# Designing a nanobody against a UPF0102 protein

How can one binder complement a surface that mixes charged side chains, hydrophobic patches and exposed backbone? Covering nonpolar groups is generally favorable, but polar groups that lose their water need new partners. This is the problem posed by a site on the UPF0102 protein BGO39_27430, from unclassified Chloroflexota.

Target sequence: MERRARKTLGNLGERLAAGKLTEMGYRIISTNWRCEIGELDIVAWHGDCLTFVEVRTRRGGRAGTPEESITPVKRQRLQNLVEAYLISHTELQDGKGQPPPCRVDLAAVEFEPGGKLVRLDLIENIIN

Starting nanobody: QVQLVESGGGLVRPGGSLRLSCAASGSTFIPKSMGWYRQAPGKQRELVARIMLNGSTDYADSVKGRFTISRDNAKNAVYLQMNSLKPEDTAVYYCNAIYIGDPLFLYWGQGTQVTVSS

This is the structural model for those sequences.
């Protein structure tokens, strides 16, 4: 019951994040891209920068900021996933065979216990 | 403007050794990560070995115990010592470097051919 409700809320959080990104002028090109080492939640262009958006969904007043949850281990995993994506998408390379510049952003989504949305923020460049 | 130049490829018999070198130029920053990938005909480019600025390393299972990666931060160079080479190691080997910032930049070299043939 709890695990199913959390998965449903996570799916909603991802859809809400995608909507906000579209409003902000991002051009989403993939959602839930998977490879053998994990999953990228949202891949989008923001201008000429290929942006990977990690979506973090919470319910209730849990402690800590989304930035504080991005540990060195998590940063390395996200970097590895970006590399995997770029290797799989050679059509994105320029005329010299180089991939576009990249950025990893965080979408912080928070719901009340009853399911009402209370936070939807984008935090840029979380693996710098 | 960063350029990566590989060298050290060639033809070698099974059981032989080669040492690949790659130097990065065009930036005063030290890359967070340098590494080697390889691509055999008809296959996707795959990680062979990676070395981080802090010295930690990551190797593909297929090369563990046979290949050793190292880096020289003063030269912005990375090296791959390849021992006990097998025909399956035949590929174009690509150097890469990752510069962390806003934005993040990943660069590839042009590749060097390694051929292991009896």
């Amino acid at each position: 019951m709890e695990r199913r409700a959390r998965k449903t809320l996570g799916n909603l959080g991802e859809r809400l994040a995608a909507g906000k990104l579209t409003e902000m002028g991002y051009r989403i090109i993939s959602t839930n891209w998977r490879c053998e080492i994990g999953e990228l939640d949202i891949v989008a262009w923001h201008g000429d920068c290929l942006t990977f958006v990690e979506v973090r969904t919470r319910r209730g007043g849990r402690a800590g900021t989304p930035e504080e949850s991005i540990t060195p281990v998590k940063r390395q995993r996200l970097q590895n996933l970006v590399e995997a994506y770029l290797i799989s998408h050679t059509e994105l390379q320029d005329g010299k065979g180089q991939p576009p510049p990249c950025r990893v952003d965080l979408a912080a989504v928070e719901f009340e216990p009853g399911g009402k949305l209370v936070r939807l923020d984008l935090i840029e460049n979380i693996i710098n | 403007q960063v350029q990566l130049v590989e060298s050290g490829g060639g033809l070698v018999r099974p059981g032989g050794s080669l040492r690949l070198s790659c130097a990065a130029s065009g930036s005063t920053f030290i890359p967070k990560s340098m590494g080697w990938y390889r691509q055999a005909p008809g296959k996707q480019r795959e990680l062979v070995a990676r070395i981080m600025l802090n010295g930690s390393t990551d190797y593909a299972d297929s090369v563990k115990g046979r290949f050793t990666i190292s880096r020289d931060n003063a030269k912005n160079a990375v090296y791959l010592q390849m021992n006990s080479l097998k025909p399956e190691d035949t590929a174009v080997y690509y150097c890469n470097a990752i510069y962390i910032g806003d934005p993040l930049f990943l660069y590839w070299g042009q590749g060097t051919q390694v051929t292991v043939s009896s």

Every structure here is predicted, and every binding outcome is computed from those structures rather than measured. Numbering is sequential along each chain, not by an antibody scheme.

At the start, the nanobody's Tyr37, Arg50 and Ile98 face a target helix bearing Gln79, Asn80, Glu83 and Ile87. Its CDR3 loop also reaches the target's strand residue Cys102 and the loops nearby. Each mutant is made from the template, meaning the best design so far.

## The helix face and the strand edge

Put simply, combining R50P, P103V and L104M makes this binder stick about as before in the prediction. In CDR2, Arg50 gives up a hydrogen bond to the target's Asn80 and a salt bridge to Glu83. In CDR3, Val103 only grazes the target's Pro101, where proline packed. Met104 keeps the backbone hydrogen bond with the target's Cys102 and adds packing against Val82, while the binder's Asp102 gains a backbone hydrogen bond to Asn125. Gains may offset losses, and the template stays.

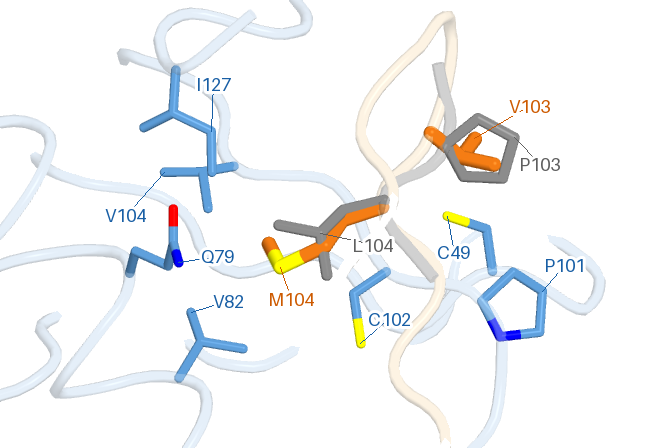
L104M and P103V, with old side chains gray and new ones orange, near target Val82, Pro101 and Cys102 in blue. These views use one predicted model apiece and draw its polar contacts as dashes; the description keeps to bonds found in a majority of the models.

By the model's reckoning, the R50S and L104I mutant is a far weaker binder than the template. It has no reliable placement, so its contacts cannot explain why. Serine cannot form arginine's salt bridge, and isoleucine, branched near the backbone, may fail to compensate as methionine perhaps does.

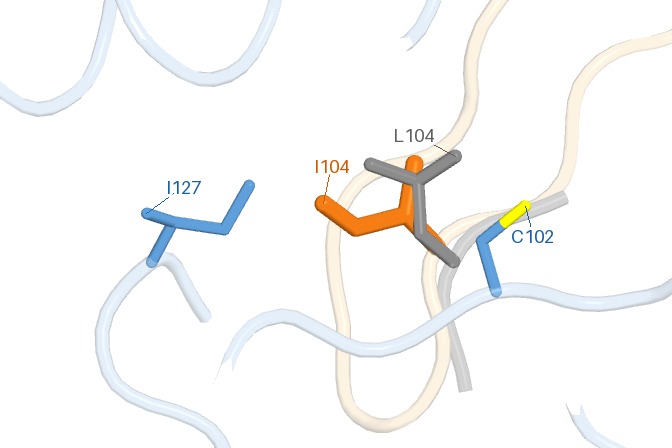
L104I, laid onto the template's pose, beside target Cys102 and Ile127.

Relative to the template, the I98T, D102S and L106N mutant probably binds worse in the model. Ile98 lies against the target's Gln79 and Glu83, and Leu106 against Glu83 and Pro99, but their polar replacements hold no lasting contact. The binder docks differently, with Ser102 hydrogen bonding to the backbone of the target's Cys102. Lost hydrophobic packing is a plausible cost.

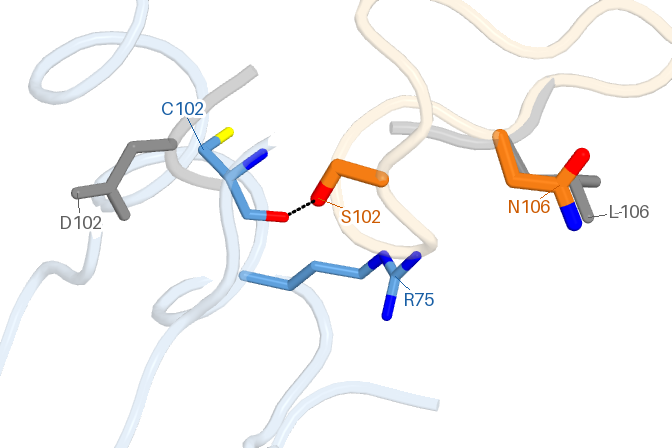
D102S and L106N near target Arg75 and Cys102, with the old binder laid onto the new pose.

As a result of N54G, I100L and L104M, predicted affinity increases. CDR2 position 54 has no stable contact either way, and Leu100 rests on the target's Asn128 as isoleucine did. Met104 retains the backbone bond to Cys102 and also reaches the target's Ile127. Its flexible side chain may fit this patch better, though no edit is isolated. All three enter the template.

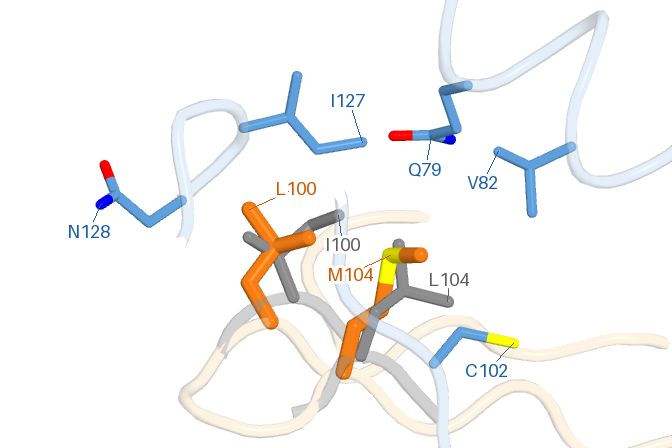
L104M and I100L near target Val82, Cys102, Ile127 and Asn128.

## The target's loops and the neighboring helix

Put simply, pairing D102A with L106G is predicted to make this binder stick far less tightly. Alanine removes a negative charge near the target's Glu124, which ought to help, although Asp102 also packs against Asn125. Glycine removes the side chain covering the target's Pro99 and may loosen CDR3. No dependable pose emerges to separate these effects.

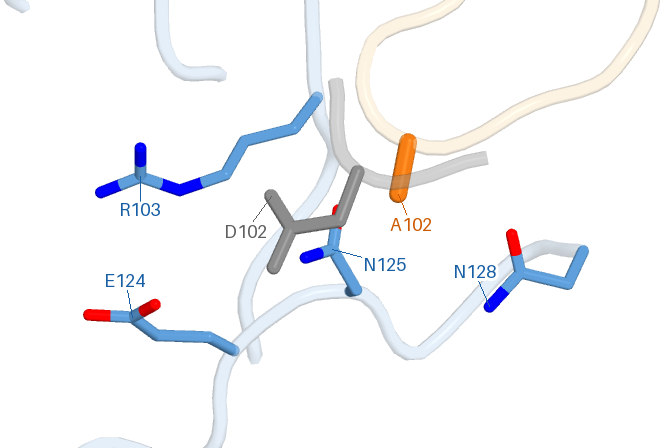
D102A near target Arg103, Glu124 and Asn125.

By the model's reckoning, the F105D and Y107W mutant binds much more weakly than the template. Phe105 normally sits against the target's Pro101, whereas Tyr107 only brushes Gln98. The mutant's placement is uncertain, but aromatic rings pair well with proline, and a carboxylate is probably a poor substitute.

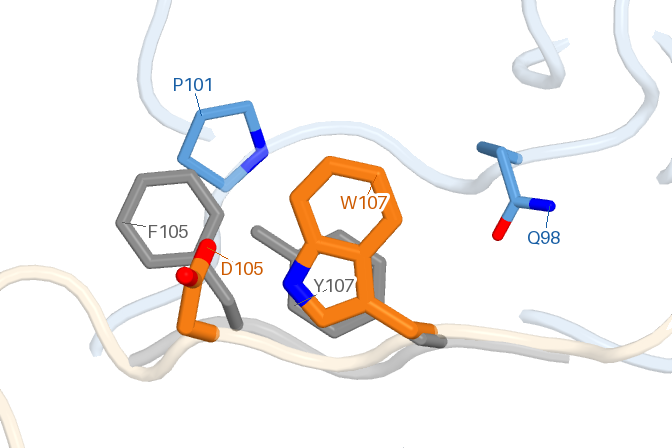
Y107W and F105D near target Gln98 and Pro101.

Relative to the template, G101F with L106M is expected to bind far worse. Met106 actually touches more of the target, adding Glu83 and Leu86 to Pro99. However, Phe101 loses glycine's backbone hydrogen bond to the target's Asn125, and Met104 leaves Ile127. Glycine may permit a loop shape that bulky residues disfavor.

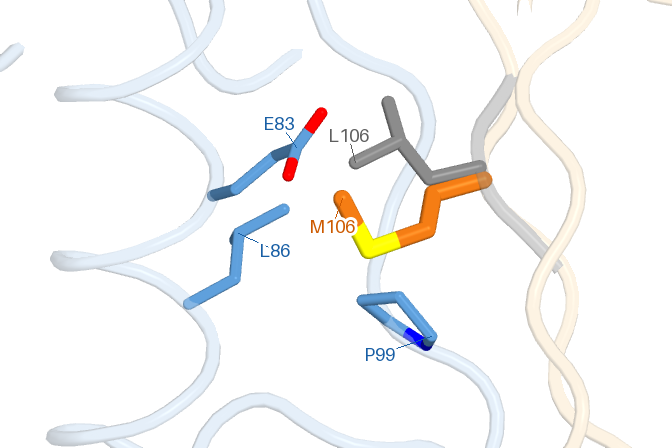
L106M near target Glu83, Leu86 and Pro99.

As a result of S33N and R50Q, computed affinity falls sharply. In CDR1, Asn33 skims the target's Gln76 and Gln79, little more than serine's light touch on Gln79. Gln50 stays near the target's Asn80 and Glu83 but makes neither of arginine's bonds, suggesting that a shorter, neutral polar side chain does not replace it.

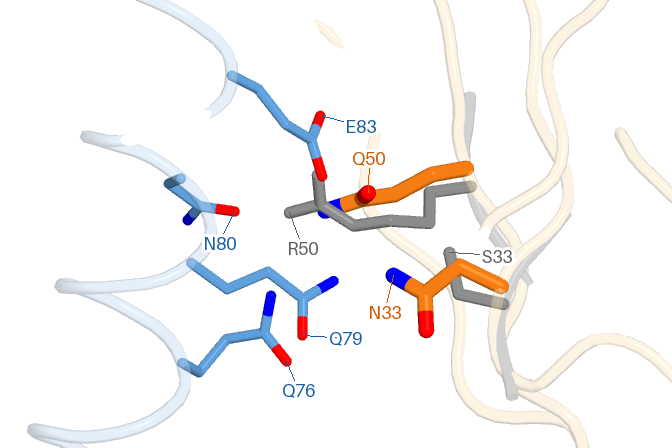
R50Q and S33N near target Gln76, Gln79, Asn80 and Glu83.

## CDR3 and the target's C-terminal end

Put simply, introducing I98S, D102N and M104Y makes the modelled binder stick much less tightly. No trustworthy pose results, so the cause is open. Serine may forfeit Ile98's packing on the target helix, and tyrosine may be too bulky for methionine's place by the target's Cys102 and Ile127. Any benefit from neutralizing Asp102 is hidden.

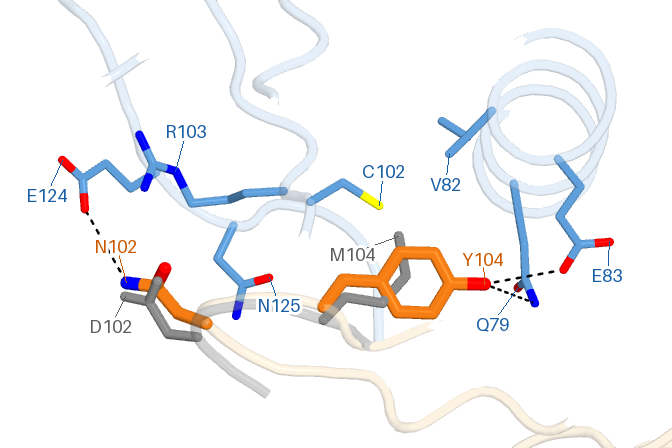
M104Y and D102N near target Val82, Cys102, Glu124 and Asn125.

By the model's reckoning, the D102H and P103A mutant is a stronger binder than the template. His102 removes the like-charge pairing with the target's Glu124 and makes a backbone hydrogen bond to Asn125. Ala103 touches the target's Pro101 more lightly than proline did, and Met104 trades Ile127 for Gln79. Charge relief is a reasonable inference if accompanying edits mask it in the earlier Asp102 replacements. Both edits are carried forward.

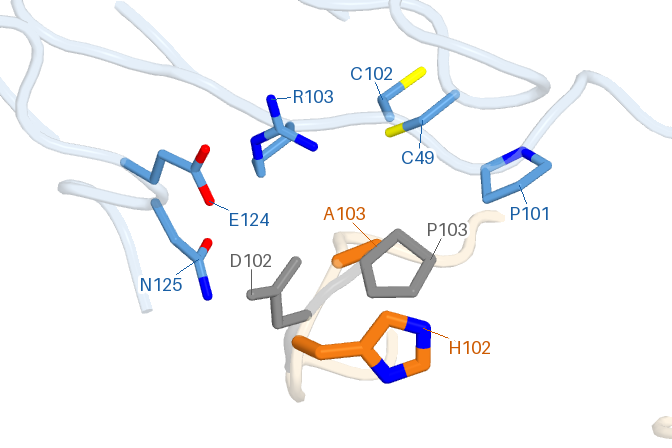
D102H and P103A near target Pro101, Cys102, Glu124 and Asn125.

Relative to this template, L100T with G101H is predicted to bind worse. Leucine's packing on the target's Asn128 dwindles to a faint contact. His101 also just grazes Asn128 and lacks glycine's backbone bond to Asn125. This again fits a preference for glycine, though threonine may share the blame.

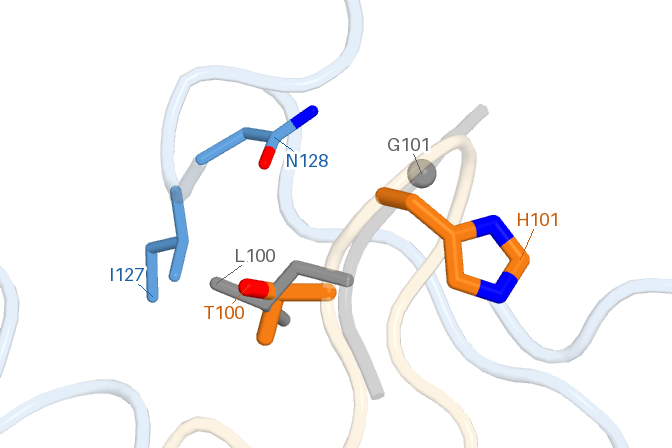
L100T and G101H near target Ile127 and Asn128.

As a result of R50S, G101Y and F105Y, modelled affinity decreases greatly. Tyr105 preserves the ring contact with the target's Pro101, but the pose shifts. Ser50 no longer engages the target's Asn80 or Glu83, and Tyr101 replaces the backbone bond to Asn125 with glancing contacts. Those losses seem the likelier causes.

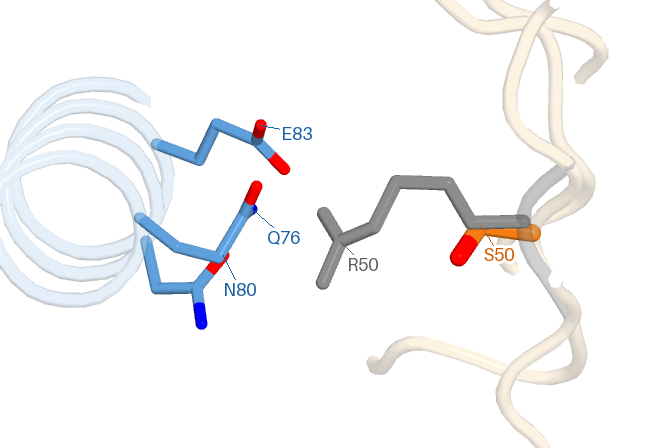
R50S near target Gln76, Asn80 and Glu83.

## CDR1 and the contacts around the helix

Put simply, combining T28S, I98V and H102S leaves this binder predicted to stick about as before. CDR1 position 28 makes no steady contact either way. Val98 touches the target's Glu83 more lightly than isoleucine, while Leu106 gains packing there. Ser102 keeps the backbone bond to the target's Asn125, suggesting that histidine's ring is dispensable. The template is unchanged.

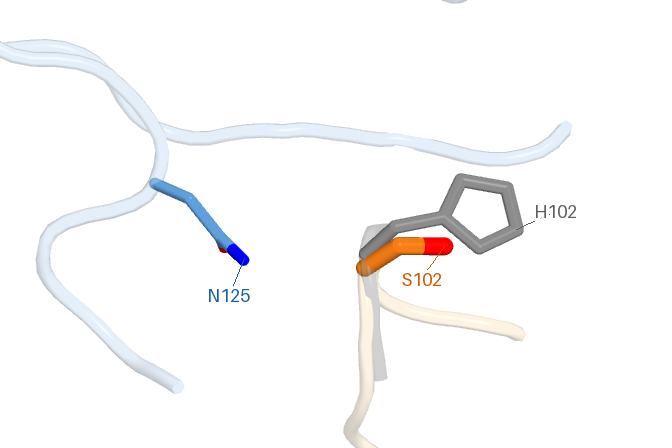
H102S beside target Asn125.

By the model's reckoning, the K32N and S33T mutant binds more strongly than the template. Asn32 loses lysine's hydrogen bond to the target's Gln79, which Thr33 only brushes, as serine did. Elsewhere, Leu106 gains packing on the target's Glu83, and Leu100 loses it on Asn128. These contacts do not clearly explain the gain. Both edits are kept.

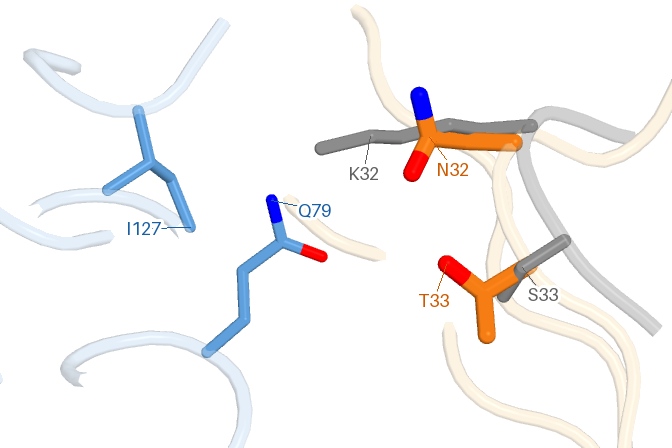
K32N and S33T near target Gln79 and Ile127.

Relative to the template, R50G with N96A is expected to bind far worse. Glycine removes the side chain that bonds to the target's Asn80 and Glu83, while Asn96, at the base of CDR3, has only a marginal contact with Glu83 to lose. Arginine's loss is the likelier cause, but the mutant cannot be placed reliably.

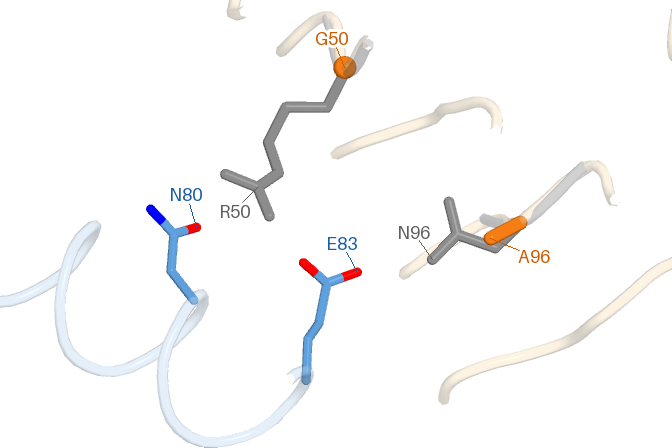
R50G and N96A, laid onto the template's pose, near target Asn80 and Glu83.

## The whole interface

The best design carries K32N, S33T, N54G, I100L, D102H, P103A and L104M. It is predicted to bind far better than the start, with a confidently modelled interface.

Final sequence: QVQLVESGGGLVRPGGSLRLSCAASGSTFIPNTMGWYRQAPGKQRELVARIMLGGSTDYADSVKGRFTISRDNAKNAVYLQMNSLKPEDTAVYYCNAIYLGHAMFLYWGQGTQVTVSS

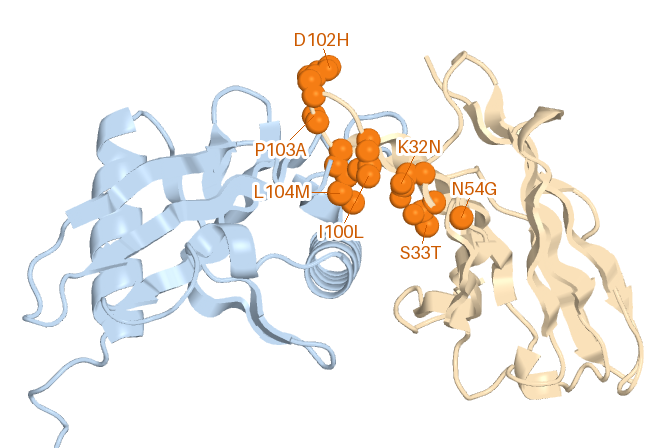
The final complex, with the target pale blue, the binder pale orange and side chains that differ from the start as orange spheres.

Along the target helix, the predictions favor Arg50 bonding to Asn80 and Glu83, with hydrophobic side chains at binder positions 98 and 106. The framework's Tyr37 hydrogen bonds to Glu83 and joins Gln44 and Trp108 around the target's Ile87, although none of these three is tested.

In CDR3, they favor Gly101 for backbone bonds to the target's Asn125 and Asn128, and a nonacidic residue such as histidine or serine at position 102. Flexible Met104 suits the target's Val82 while pairing with the backbone of Cys102, and an aromatic ring at 105 covers the target's Pro101.

Because the edits come in groups, the cautions are inferences. The predictions argue against bulk at binder position 101, isoleucine or tyrosine at 104, an acid at 105, small polar residues at 98 or 106, and glycine at 106. They also argue against replacing Arg50, whose loss is tolerated only as proline alongside P103V and L104M.